Side-chain swaps in a minibinder against interleukin-1 family member 10

The starting design is a 64-residue minibinder that lays its third helix across strands of human interleukin-1 family member 10. All structures and effects on binding described here are computed predictions, not laboratory measurements.

Target: MCSLPMARYYIIKYADQKALYTRDGQLLVGDPVADNCCAEKICILPNRGLARTKVPIFLGIQGGSRCLACVETEEGPSLQLEDVNIEELYKGGEEATRFTFFQSSSGSAFRLEAAAWPGWFLCGPAEPQQPVQLTKESEPSARTKFYFEQSW

Starting binder: SYRAILERQLARVPESERHYVRRFMEAALRPGDDSWYEIYMSAQSSGMVALVRAAMRILAEIDQ

Backbone model:
């Protein structure tokens, strides 16, 4: 596992003391303790090829060795984890759109919009201990609000 | 070039917060310096939403 000196690590919280965590190679939202897990330390690096005012970032797990991507499926855009080192995204930059999320503030929370699919946001699943999802937002909701805590 | 824009926008920020906004902008404009993200996150976690909004407004004006 590679730790990046310039990367920032965050625990990403959700409503009701839930958090993002990893189990069996999947990025889930729920209570990590109930699953005998710890919250994932999400590795974050900015996408240097896009305007900073949009706060474009990459999201990595397991020290940045796998990154969250938004891809097209027959049922619309979907999230998947790809075996791509976040440092390589940071260095390469140009065609990293599927790995890019725009971070926007909403009160004390943040929302994460998929750059490849405008209007689609990371959201928590209807039931806990399930994979993080994308939703097309028609109105603001608590399901797209996440809380970042710096991990140090 | 950006200095006039920065000083004009900083005048709209409460004096006690101007130092923070200036630090953010200086980091954001340096090539290869990603500390702008850490500063942005620090301001948000501190509840200084107006500071973050001011910084983003200044950065957007300069990026045009």
């Amino acid at each position: 596992m590679c730790s990046l000196p310039m990367a920032r690590y965050y625990i990403i919280k959700y409503a009701d003391q839930k958090a993002l965590y990893t189990r069996d190679g999947q990025l889930l939202v729920g209570d990590p303790v109930a699953d005998n897990c710890c919250a994932e330390k999400i590795c974050i690096l900015p996408n240097r090829g896009l305007a900073r005012t949009k706060v474009p970032i990459f999201l990595g797990i397991q020290g940045g060795s796998r990154c969250l991507a938004c891809v097209e499926t027959e049922e619309g855009p979907s999230l998947q984890l790809e075996d791509v080192n976040i440092e390589e995204l940071y260095k390469g930059g140009e065609e990293a759109t599927r790995f890019t999320f725009f971070q926007s503030s909403s009160g004390s929370a943040f929302r994460l919009e998929a750059a490849a699919w405008p209007g689609w946001f990371l959201c928590g699943p209807a039931e806990p201990q399930q994979p993080v999802q994308l939703t097309k937002e028609s109105e603001p909701s608590a399901r797209t609000k996440f809380y970042f805590e710096q991990s140090w | 070039s950006y200095r006039a824009i920065l000083e004009r926008q900083l005048a709209r920020v409460p004096e006690s917060e101007r130092h923070y906004v200036r630090r953010f902008m200086e980091a954001a404009l340096r090539p290869g310096d990603d500390s702008w993200y850490e500063i942005y996150m620090s301001a948000q976690s501190s509840g200084m939403v107006a500071l973050v909004r001011a910084a983003m407004r200044i950065l957007a004006e300069i990026d045009q």

On binder helix 3, Tyr37, Tyr40 and Met41 cover a largely hydrophobic patch including target Tyr10, Ile44, Val55, Ile57, Phe110 and Phe148. Nearby, binder Asp34 hydrogen-bonds to target Tyr90, while helices 2 and 4 meet the target around its Arg52 and Thr53.

The first mutant changes binder aspartate 34 to methionine and methionine 41 to phenylalanine, and is predicted to diminish binding. Met34 gives up the aspartate's contact with target Pro46 and its hydrogen bond to Tyr90. In a shifted pose, Phe41 leaves target Phe110 and Phe148 for Ile44, Ile57 and Gln103. Either swap could be responsible.

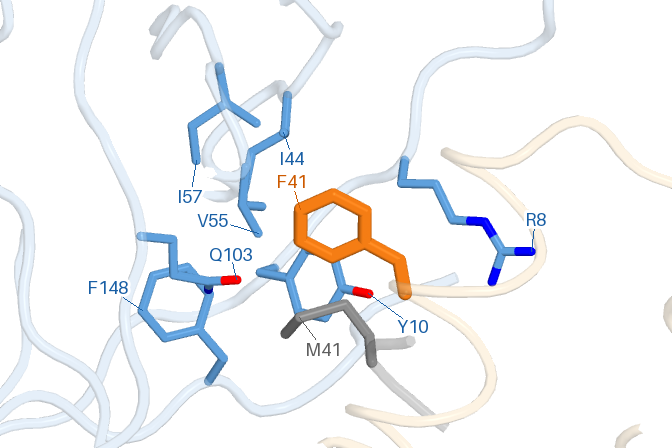
Methionine 41 to phenylalanine, with the old side chain gray, the new one orange, and target residues including Tyr10, Ile44 and Ile57 blue. Dashes in these pictures mark polar contacts in a single prediction; some don't hold up in repeat predictions, and the text doesn't count them.

Swapping glutamate 38 to aspartate and alanine 60 to threonine leaves predicted binding about the same. The shorter acid on helix 3 keeps the salt bridge to target Arg8, suggesting that charge matters more than length here. Position 60 on helix 4 only grazes target Thr53 either way. Neither swap is kept.

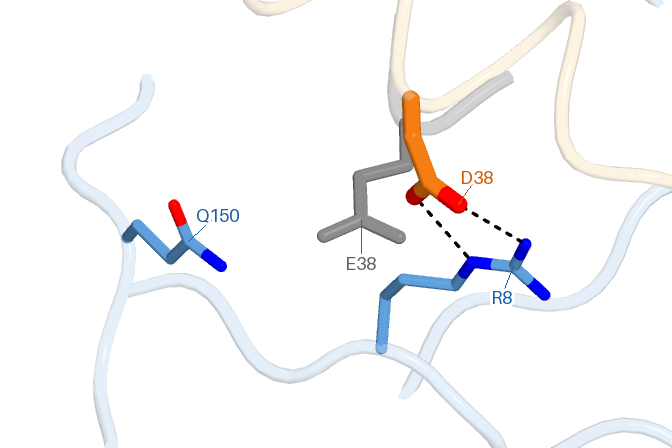
Glutamate 38 to aspartate, with target Arg8 and Gln150.

Together, aspartate 34 to tyrosine, methionine 41 to phenylalanine and leucine 59 to glutamate are predicted to diminish binding greatly. The binder cannot be placed reliably, so no new contacts explain the result. The swaps remove the acid that bonded to target Tyr90 and put a charge where leucine rested against target Arg52 and Thr53.

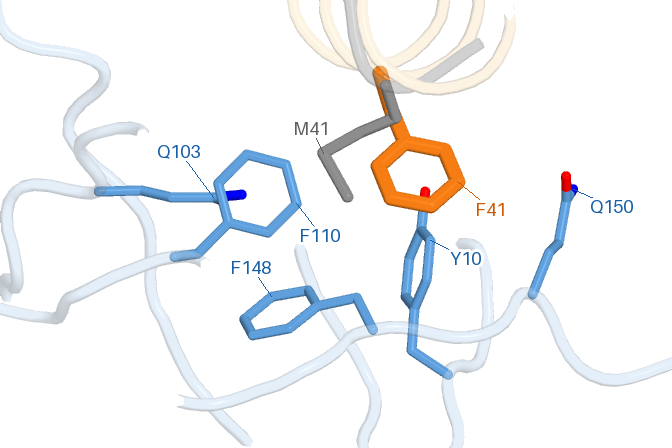
Methionine 41 to phenylalanine, with target Tyr10, Phe110 and Phe148.

Changing leucine 29 to tryptophan and tyrosine 37 to histidine is predicted to diminish binding. Trp29 on helix 2 only brushes target Arg52, as leucine did. His37 keeps the hydrogen bond to target Gln103 and touches Pro46 and Ile57, but loses Tyr10, Ile44 and Val55. A more polar ring may suit this hydrophobic patch poorly, though its effect is not isolated.

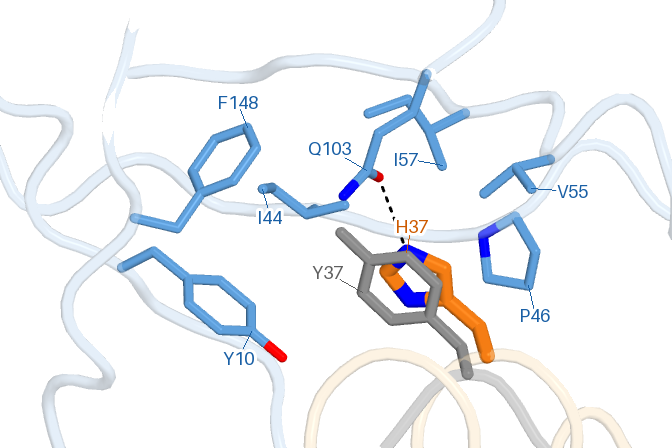
Tyrosine 37 to histidine, with target Pro46, Ile57 and Gln103.

On its own, alanine 28 to leucine makes little difference to predicted binding. This helix 2 position hydrogen-bonds to target Arg52 through its backbone, which both residues can do. The starting design remains the running best.

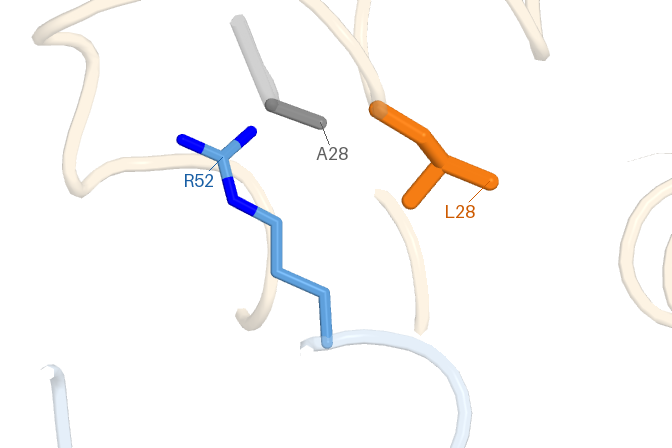
Alanine 28 to leucine, with target Arg52.

The next mutant combines serine 45 to glutamine, valine 49 to serine and methionine 56 to leucine, and is predicted to diminish binding. Gln45 on helix 3 gains a hydrogen bond to the backbone of target Phe148, while position 49 still has no stable partner. On helix 4, Leu56 only skims target Thr53, where methionine packed. The pose shifts and binder Asp34 loses its packing against target Pro46 and Tyr90, which may outweigh the new bond.

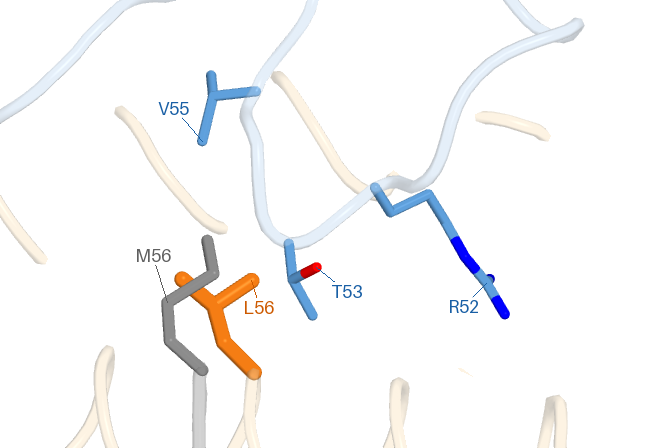
Methionine 56 to leucine, with target Arg52, Thr53 and Val55.

Pairing alanine 28 to tyrosine with leucine 29 to tryptophan diminishes predicted binding. Tyr28 reaches target Cys2 but loses the backbone hydrogen bond to Arg52, which binder Trp29 hardly meets. Binder Asp34 also trades target Pro46 and Tyr90 for Arg48. Two bulky rings may keep helix 2 from seating well.

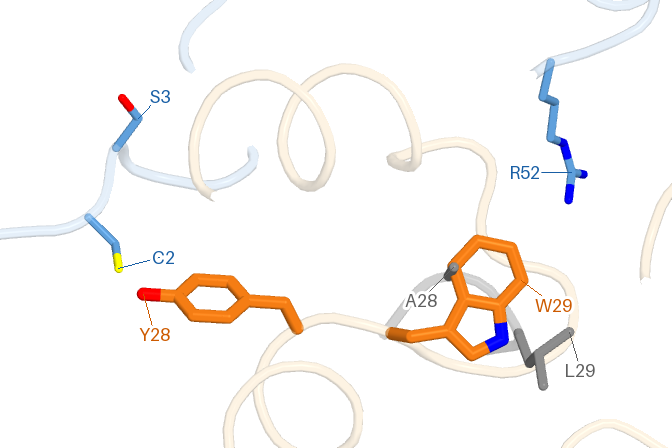
Alanine 28 to tyrosine and leucine 29 to tryptophan, with target Cys2, Ser3 and Arg52 and the old binder overlaid on the new pose.

Alanine 28 to leucine, now with serine 45 to alanine, is predicted to boost binding slightly. The backbone bond from position 28 to target Arg52 persists, and neither residue at 45 makes a lasting contact, so these contacts do not explain the gain. Since Leu28 alone was neutral, Ala45 probably contributes, perhaps because alanine favors a helix more than serine does. This mutant becomes the running best.

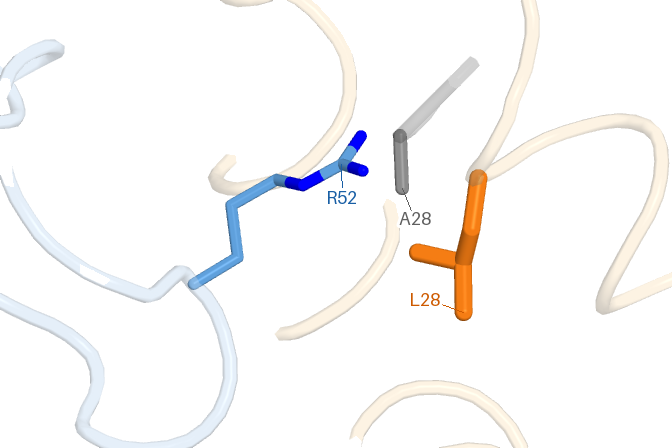
Alanine 28 to leucine, beside target Arg52.

Three swaps on helix 4, methionine 56 to glutamine, leucine 59 to isoleucine and alanine 60 to glutamine, are predicted to boost binding. Gln56 stays against target Thr53, while Ile59 and Gln60 make less contact than their predecessors. The gains lie elsewhere: target Arg52 now bonds to the backbone of binder Ala27 and rests against binder Leu28, and binder Tyr40 meets target Gln103. The trio may help neighboring helices settle, and all three join the running best.

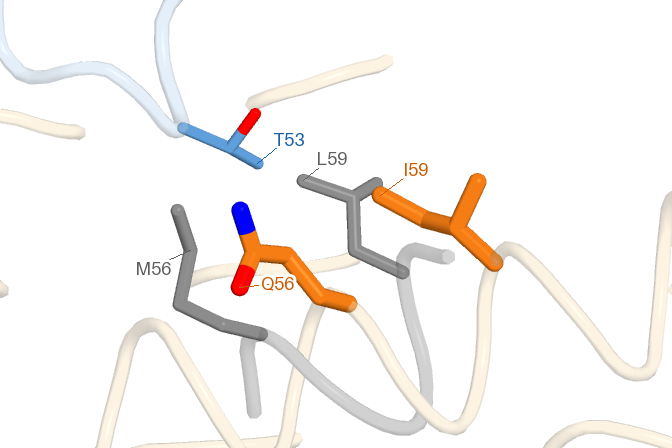
Methionine 56 to glutamine and leucine 59 to isoleucine, with target Thr53 and the old binder overlaid on the new pose.

Reverting leucine 28 to alanine and glutamine 56 to methionine is predicted to diminish binding sharply. Met56 still lies against target Thr53, but target Arg52 loses both its packing with binder position 28 and its bond to binder Ala27. Leucine, neutral earlier, may now matter as a support for the arginine's long side chain, although position 56 could share the blame.

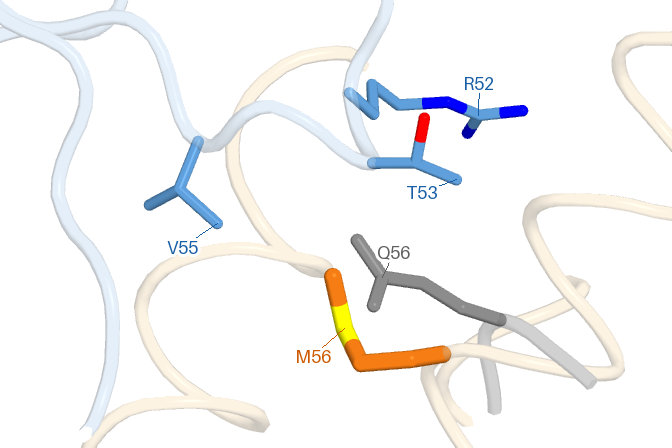
Glutamine 56 to methionine, with target Arg52, Thr53 and Val55 and the old binder overlaid on the new pose.

With tyrosine 40 to leucine, serine 42 to alanine and isoleucine 58 to methionine, predicted binding is roughly unchanged. Leu40 loses the tyrosine's contacts with target Val55, Gln103 and Phe110 and its hydrogen bond to Ser105. Binder Met58 stays off the interface. The pose shifts, bringing binder Ala42 and Tyr20 onto target Leu4, which may compensate. The running best stands.

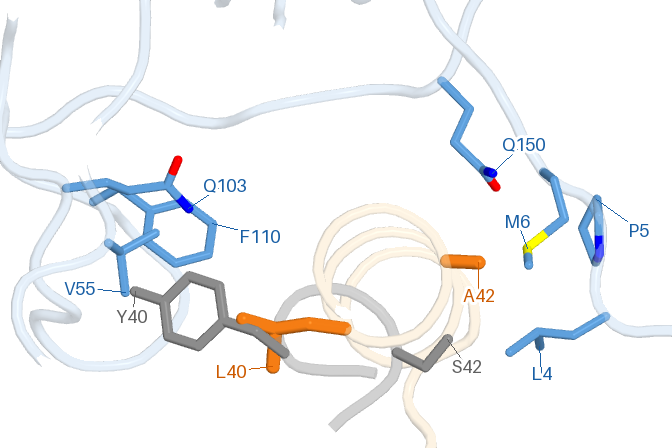
Tyrosine 40 to leucine and serine 42 to alanine, with target Leu4, Val55, Gln103 and Phe110.

The single swap of aspartate 34 to phenylalanine is predicted to diminish binding. The ring spreads over target Met6, Arg8, Ile44, Leu45 and Pro46 but cannot replace the hydrogen bond to Tyr90, and binder Tyr37 slips off target Ile57. A specific polar interaction seems worth more here than broader packing.

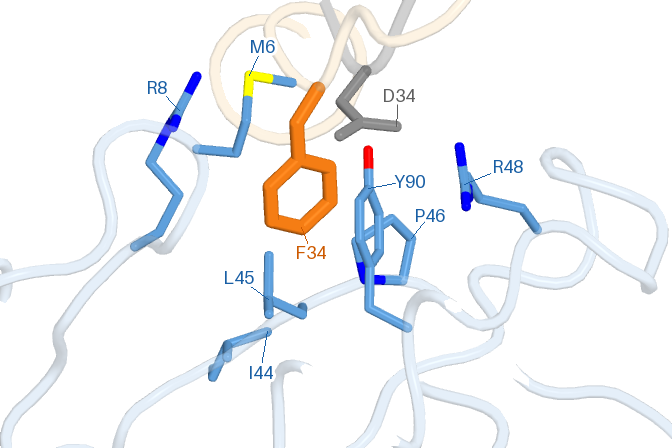
Aspartate 34 to phenylalanine, with target Met6, Arg8, Pro46 and Tyr90.

A mutant carrying tyrosine 40 to leucine, glutamine 56 to methionine and glutamine 60 to lysine is predicted to diminish binding. Leu40 only grazes target Gln103, Met56 sits at target Ser105 instead of Thr53, and binder Lys60 finds no steady partner. The shifted pose also separates binder Leu28 from target Arg52. New contacts at the target's N-terminus apparently fail to cover these losses.

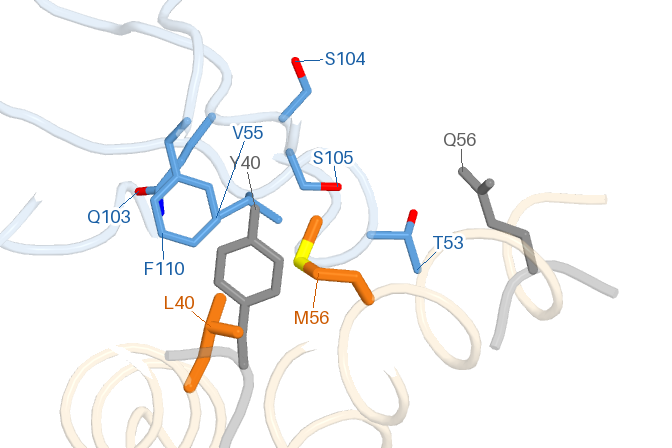
Tyrosine 40 to leucine and glutamine 56 to methionine, with target Thr53, Gln103 and Ser105.

Shortening glutamine 44 to asparagine gives a slight boost to predicted binding. This helix 3 residue stays on target Phe110 but loses hydrogen bonds to Ser105 and the Gly107 backbone. As the pose shifts, target Arg48 gains a salt bridge with binder Asp34 and a bond to the binder's Gly32 backbone, while binder Gln56 bonds to target Ser105. The benefit therefore looks indirect. Asn44 enters the running best.

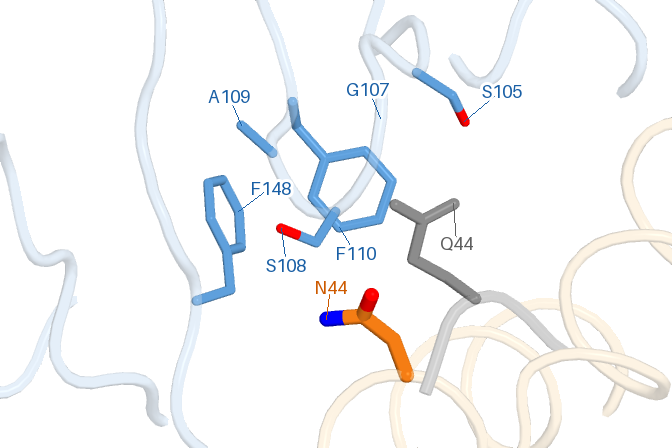
Glutamine 44 to asparagine, with target Ser105, Gly107 and Phe110.

Changing tyrosine 37 to leucine while returning asparagine 44 to glutamine is predicted to boost binding, and both swaps are kept. Leu37 sits on the nonpolar target residues Pro46 and Ile57, giving up the tyrosine's hydrogen bond to target Gln103. Binder Tyr40 and Gln44 now bond to that glutamine, and Gln44 also reaches target Ser105 and Phe148. Only Leu37 separates this mutant from the running best before Asn44, so it probably drives the gain, perhaps by freeing Gln103 for other partners.

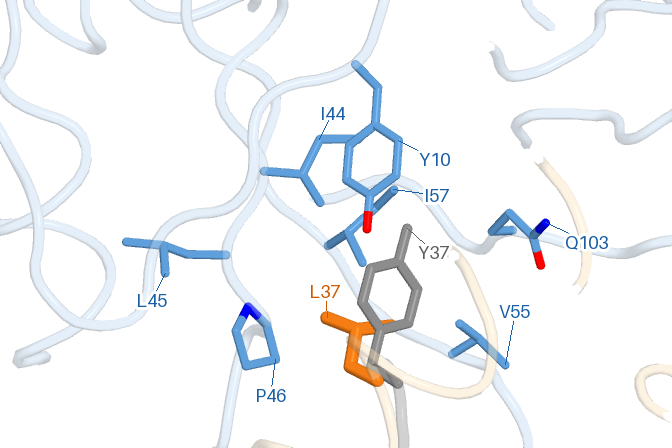
Tyrosine 37 to leucine, with target Pro46, Ile57 and Gln103.

This mutant is the overall best, with a confidently modelled interface and far better predicted binding than the start. It differs from the starting binder by Leu28, Leu37, Ala45, Gln56, Ile59 and Gln60.

Final binder: SYRAILERQLARVPESERHYVRRFMEALLRPGDDSWLEIYMSAQASGMVALVRAAQRIIQEIDQ

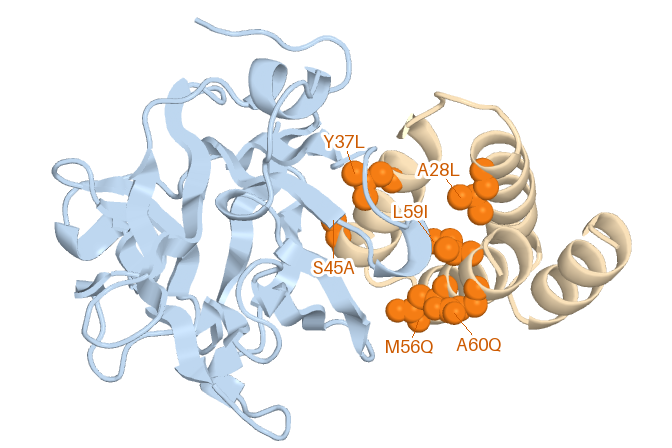
The final complex, with the target pale blue, the binder pale orange and side chains that differ from the start as orange spheres.

The predictions favor an interface carried by binder helix 3. Position 34 suits an aspartate, which pairs with target Arg48 and Tyr90. Leucine at 37 and methionine at 41 cover the hydrophobic strand surface, while tyrosine at 40 and glutamine at 44 supply hydrogen bonds to target Gln103 and Ser105. A small alanine at 45 fits against target Phe148, Glu149 and Gln150. Around target Arg52 and Thr53, the favored binder offers aliphatic side chains at 28 and 59 and an acid at 63, alongside glutamines at 56 and 60 whose separate value is unknown.

The clearest thing to avoid is a large hydrophobic residue at binder position 34. Phenylalanine at 41, histidine at 37, glutamate at 59, bulky rings at 28 and 29, and a return to methionine at 56 also accompany weaker predicted binding, though each appears only in combination with other swaps.